The binder covered a mostly helical face of RecX, a regulatory protein from Clostridioides difficile. Aromatic and aliphatic side chains ran along this surface, with charged residues at its edges and a histidine-bearing loop at one end. Structures and binding changes alike came from a computational model judging predicted interfaces, and none was measured.

Target sequence: MKDKNKALKILYHADKSEKKLKEKLSSEFDENIIERVIDFLKSYNLVNDSVLAQKIVNTNVNLNKCGKNRIKQNLYNKGINRSTINEAVSELDKDTEFE

Starting binder sequence: PGVEEVFKTDEERLAALKALFDQLDEMVDSGASEEEQKEALRAILELLAAIRSEEIRRMVKRAVRRIGRKMRRKMGGRNPEAMRMMRRAEEALQ

In the starting design, the binder's N-terminal loop lay against the target's R36, V37 and F40. Its first helix ran past the target's I33, F29 and K24 toward K16 and H13, and its second helix covered the target's F40, Y44 and L46. Each step applied a set of replacements to the running best, initially this design.

The binder with F21E and E36S was predicted to roughly match the running best, and neither replacement was kept. Binder position 21 had no persistent contact with either side chain. At position 36, a salt bridge to the target's K55 gave way to a serine hydrogen bond with the backbone of the target's H13, suggesting that the bridge was dispensable.

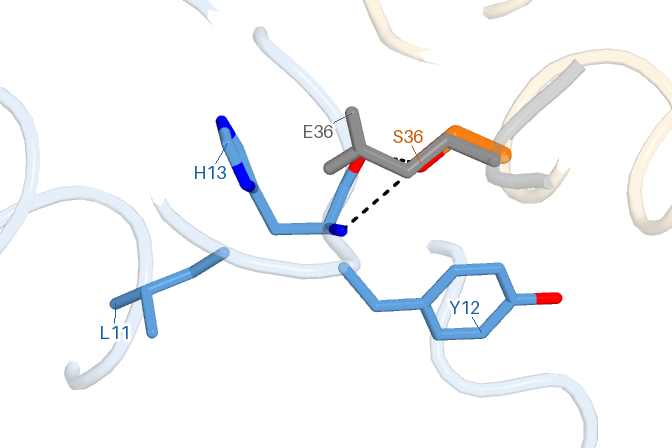
E36S near the target's L11, Y12 and H13, with the old binder laid onto the new pose, the old side chain gray, the new one orange and target residues blue. Each close-up shows one of several predicted models, with close polar atoms joined by dashes; some don't hold up in repeat predictions, and the text doesn't count them.

The next step examined A15E and S30I. Predicted binding was greatly diminished, and the model could not place the binder reliably. Binder A15 had rested on the target's F29, and binder S30 on its H13. Both small residues became larger, and one acquired a charge beside an aromatic ring, so crowding at either site was plausible.

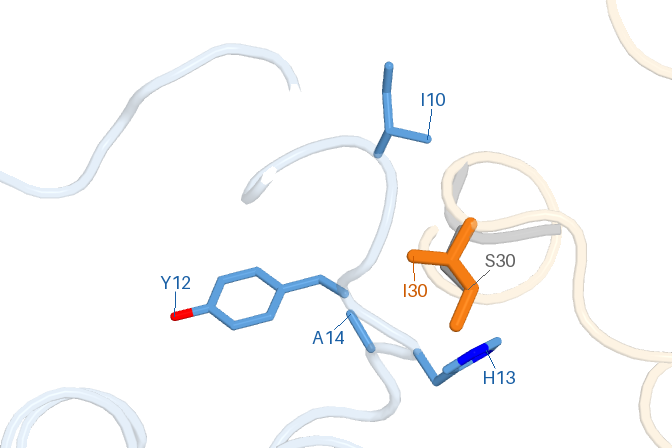
S30I beside the target's Y12, H13 and A14, with the variant laid onto the earlier pose.

Introduced together, S30Q and L47P gave a severely compromised predicted affinity and no dependable binding arrangement. Glutamine lengthened the side chain facing the target's H13. Proline replaced a leucine that had leaned on the target's F40 and, lacking a backbone amide hydrogen, may also have disrupted the binder's second helix.

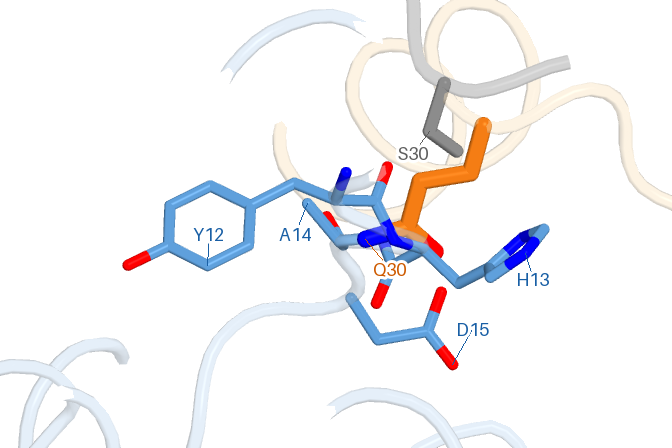
S30Q near the target's H13, A14 and D15, with the variant laid onto the earlier pose.

For E12V with E26V, computed affinity fell below the running best, and the binder's placement became uncertain. Binder E12 had touched the target's I33 and paired with its R36, while binder E26 had touched the target's A14 and paired with its K16. Valine could sustain neither salt bridge, but this step could not show which loss mattered.

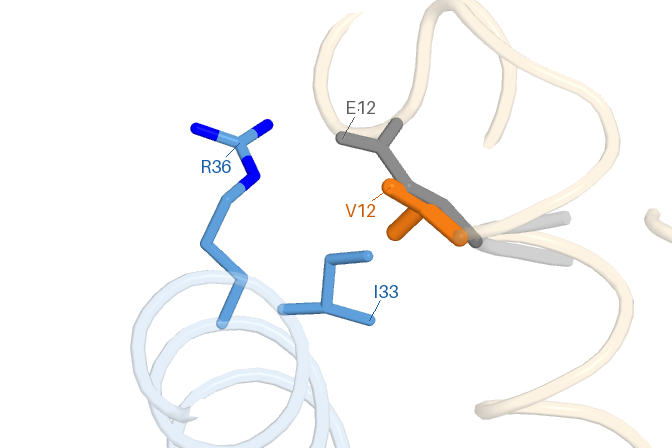
E12V with the target's I33 and R36.

The binder with L20Y and E36W was predicted to underperform the running best by a wide margin, with no credible docked structure. Binder L20 had nestled against the target's L41, where a larger ring bearing a hydroxyl might fit poorly. Tryptophan removed the bridge to the target's K55, but serine had done so without evident cost, making bulk the likelier problem.

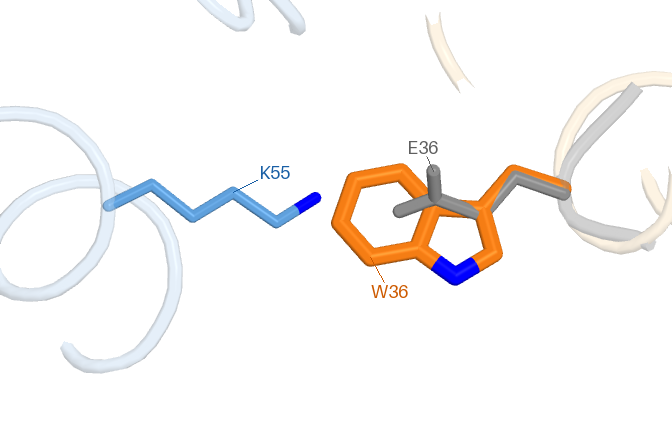
E36W and the target's K55, with the variant laid onto the earlier pose.

Next came A15F and A16E. Modelled binding dropped steeply, and no trustworthy complex emerged. These binder alanines had lain against the target's F29 and V37, respectively. Such contacts usually mean that a helix sits close to its partner, so there may have been no room for a phenyl ring, or no way to satisfy a carboxylate beside valine.

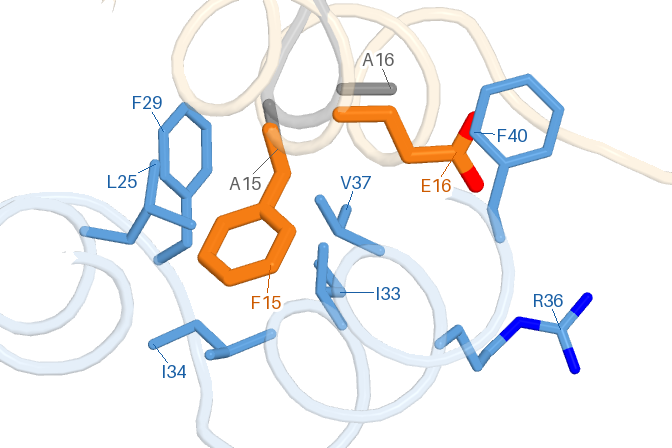
A15F and A16E among the target's L25, F29, I33, V37 and F40, with the variant laid onto the earlier pose.

With Q23E and L47M, expected affinity was badly compromised and the binding mode was unresolved. Binder Q23 had hydrogen-bonded to the backbone of the target's K16 and L46. Glutamate has nearly the same shape, but cannot donate a hydrogen bond and is costly to bury. That seemed the harsher change, although methionine could also have disturbed the contact with the target's F40.

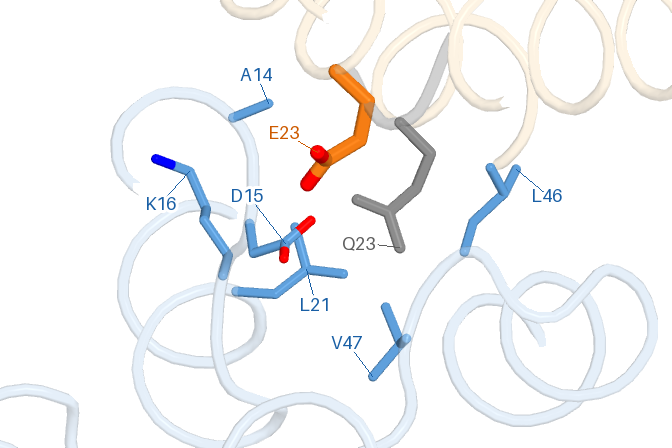
Q23E with the target's K16, L21, L46 and V47.

For E26V with A40I, predicted affinity stayed about level, and the running best was unchanged. Binder V26 lost the bridge to the target's K16 and only grazed its A14, while binder I40 met the target's L46 as alanine had. This pointed toward E12V as the cause of the earlier decline with E26V, unless A40I was masking a cost here.

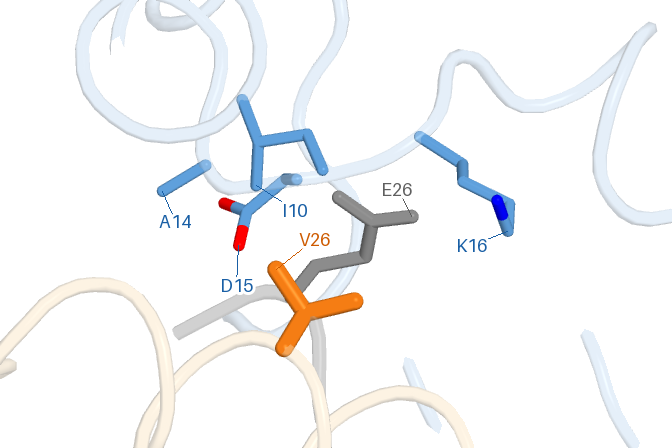
E26V near the target's A14, D15 and K16.

The binder with L20Y, D22E and Q23N was predicted to fall far short of the running best, and the model settled on no convincing orientation. Tyrosine again replaced the leucine facing the target's L41. Glutamate lengthened the partner of the target's K24, and asparagine shortened the amide that had reached the backbone of the target's K16 and L46. Any of these could have upset the fit.

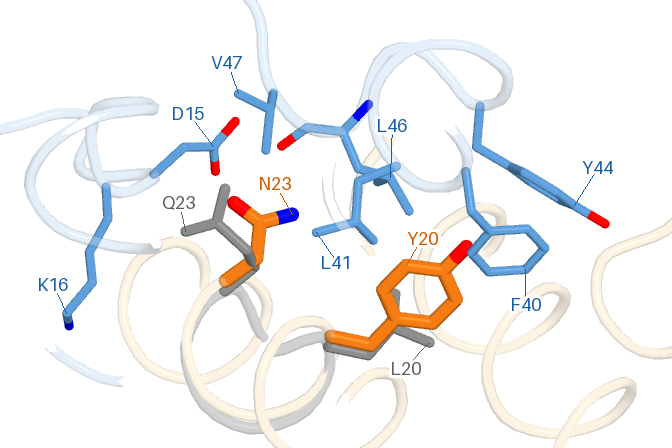
Q23N and L20Y near the target's K16, L41 and L46, with the variant laid onto the earlier pose.

The following step examined K18E, E36S and E39A. Predicted binding was enhanced, and all three were carried forward. Binder E18 still touched the target's F29, but put a like charge near the target's E28 where lysine had formed a salt bridge. Binder S36 gave up the target's K55 and brushed its L46, while binder A39 kept only faint contact with the target's Y44 and L46. These contacts did not explain the gain, though trimming two glutamates from the second helix may have eased its approach.

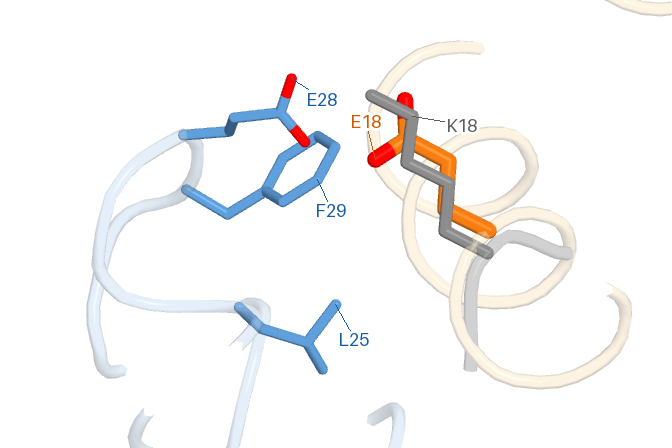
K18E with the target's L25, E28 and F29.

Once introduced, A19F and S30T left computed affinity heavily compromised. Binder A19 had sat against the target's L21 and L25, whereas phenylalanine met its L21 and L41. Binder T30 hydrogen-bonded to the target's H13, which serine had only skimmed. However, the binder shifted: its E11 lost the target's F29 and I33, and its E18 lost F29 too. Added bulk had probably levered the first helix out of place.

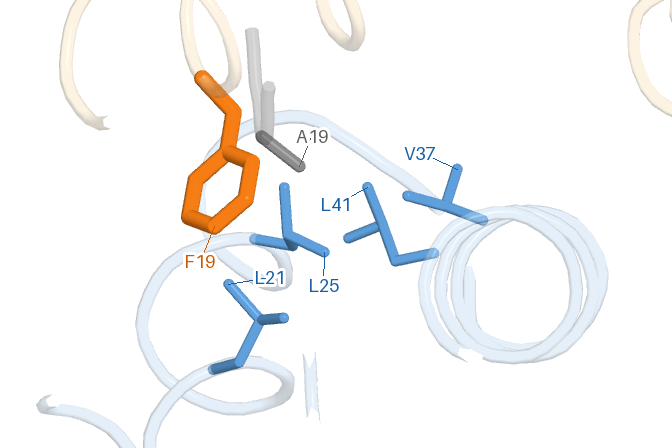
A19F among the target's L21, L25, V37 and L41.

For E5M with E18Q, predicted affinity was diminished versus the running best. Binder E5 had been marginally in touch with the target's R36, and methionine found no lasting partner. Binder Q18 removed the like charge near the target's E28, but left its F29 and only brushed its L25. Binder R42 gained contact with the target's Y44. Losing the F29 contact, or an acid near R36, may have outweighed the relief of repulsion.

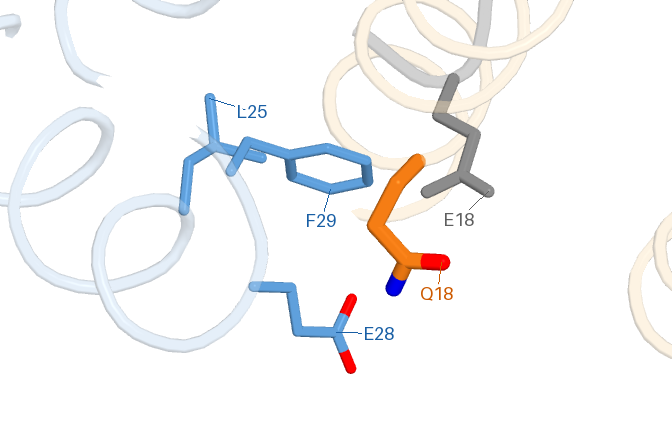
E18Q with the target's L25, E28 and F29.

The binder with F7E and D22E was expected to underperform the running best severely, and could not be positioned with confidence. Binder F7 had spanned the target's R36, V37 and F40, so glutamate put a charge on a largely hydrophobic patch. Binder D22 had by then been bridging the target's K16 and K24. The lost ring was the more obvious liability, but D22E had now appeared in two steep declines.

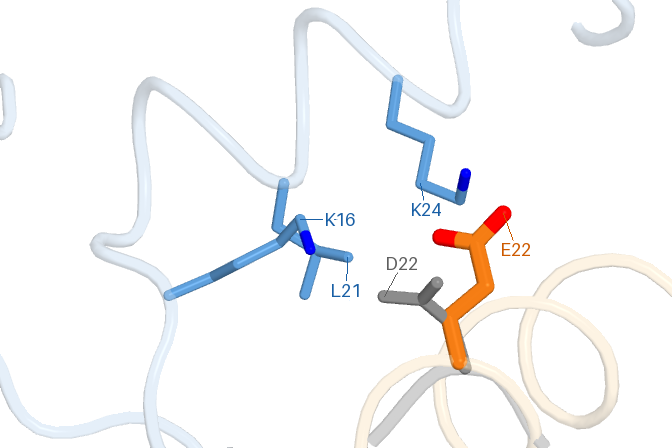
D22E near the target's K16, L21 and K24, with the variant laid onto the earlier pose.

V6L and E12R were examined next, and modelled binding was sharply diminished. Binder V6 had contacted the target's F40 and made a backbone hydrogen bond to its R36, while leucine scarcely reached either. Binder R12 still lay on the target's I33, but faced R36 with a like charge. Binder A16 also lost the target's V37, and new contacts from binder D22 and M27 did not compensate. As with E12V, the result suggested that the target's R36 favored an acidic partner.

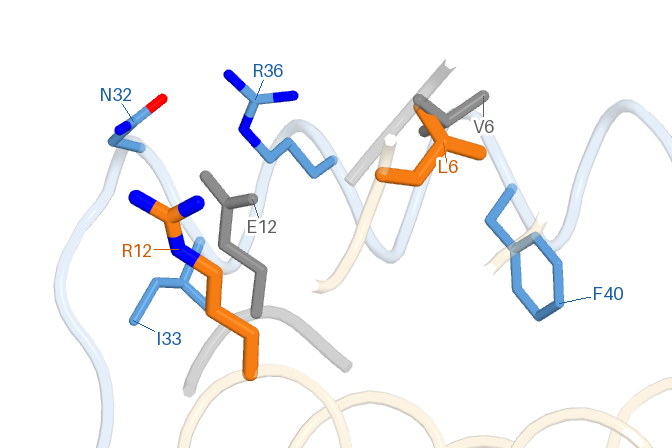
E12R and V6L with the target's I33, R36 and F40.

Together, E26S and A43H gave an improved predicted affinity, and both were kept. Binder S26 exchanged the bridge to the target's K16 for a hydrogen bond to the backbone of its D15. Binder H43 met the target's F40 and Y44 as alanine had, presumably offering those rings more surface. Elsewhere, binder P1, V6 and L14 gained contacts with the target's Y44, R36 and F29, respectively, while binder A16, A40 and E46 lost theirs with its V37, L46 and Y44. Neither replacement could be credited alone.

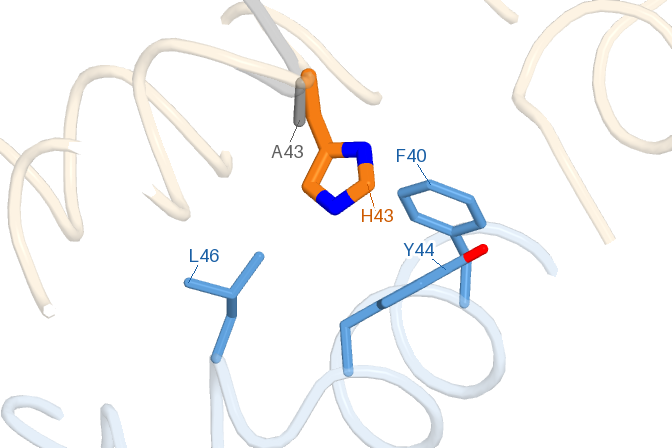
A43H with the target's F40, Y44 and L46, with the old binder laid onto the new pose.

For V3P with Q23L, computed affinity improved over the running best, and both were carried forward. Binder P3 lay on the target's F40 like valine, perhaps stiffening the loop. Binder Q23 had touched the target's L21 and hydrogen-bonded to the backbone of its L46, whereas leucine packed against its K16, L21 and L41. Binder A19 gained the target's L25, although binder D22 lost its bridge to K24. A largely hydrophobic pocket at position 23 would fit both this gain and the declines with glutamate and asparagine, though none was tested alone.

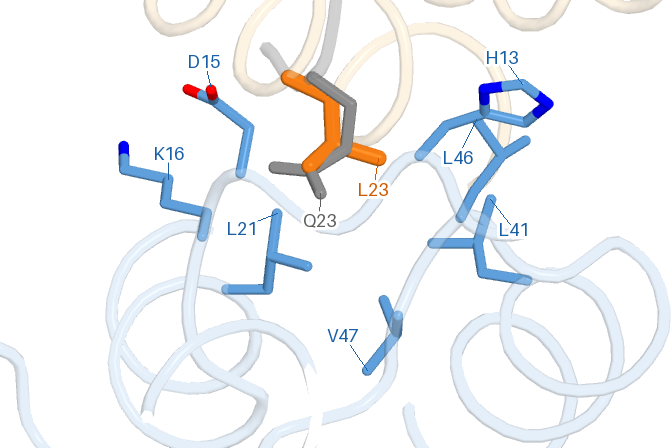
Q23L among the target's K16, L21, L41 and L46.

The binder with E18K and M27R was predicted to underperform the running best, and neither was kept. Binder K18 restored the salt bridge to the target's E28, and binder D22 regained its bridge to K24. Binder M27 had rested on the target's H13 and D15, with a backbone hydrogen bond to D15, while arginine instead bonded to the backbone of the target's H13 and L46. Binder S26, A19 and D22 lost contacts with the target's D15, L25 and K16, respectively. The recovered charge pairs apparently did not repay that disturbance.

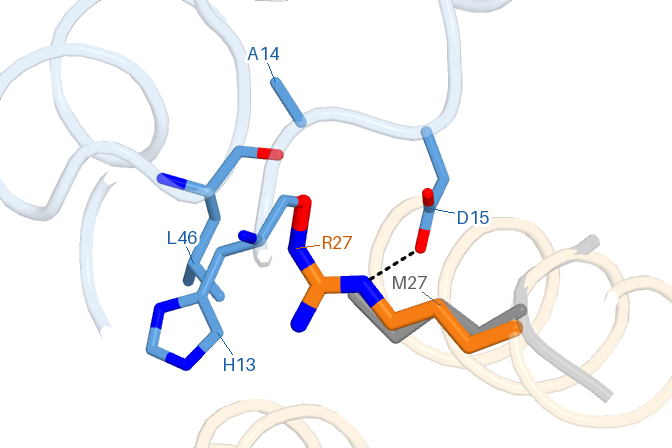
M27R near the target's H13, A14, D15 and L46.

The best design overall carried V3P, K18E, Q23L, E26S, E36S, E39A and A43H. Its interface was modelled with confidence, and it was predicted to bind far better than the start.

Final binder sequence: PGPEEVFKTDEERLAALEALFDLLDSMVDSGASEESQKAALRHILELLAAIRSEEIRRMVKRAVRRIGRKMRRKMGGRNPEAMRMMRRAEEALQ

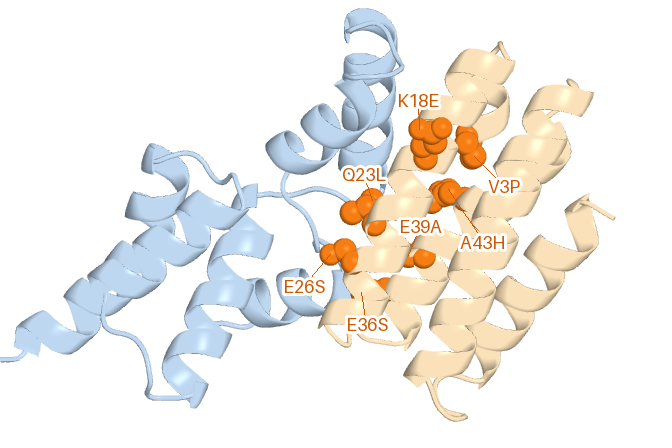
The whole final complex, with the target pale blue, the binder pale orange and side chains that differ from the start as orange spheres.

Since replacements came in groups, preferences at single positions remained inferences. The predictions favored nonpolar cover for the target's hydrophobic stretch: binder P3, V6 and F7 around the target's F40, a histidine ring at binder position 43 against F40 and Y44, and leucines at positions 20 and 23 against the target's L41, with the latter also reaching L21. They favored alanine at binder positions 15, 16 and 19, where the first helix passed the target's F29, V37 and L25.

Around the target's H13 and D15, the predictions favored small binder residues, namely serines at 26, 30 and 36 and alanine at 39, alongside methionine at 27. The charge pairs best supported were binder E12 with the target's R36 and binder D22 with its K16, while bridges to the target's E28 and K55 appeared expendable. The changes to avoid, by these predictions, were added bulk at binder positions 15, 16, 19, 20 and 30, an acid at 7 or 23, a positive charge facing the target's R36, and proline within the second helix.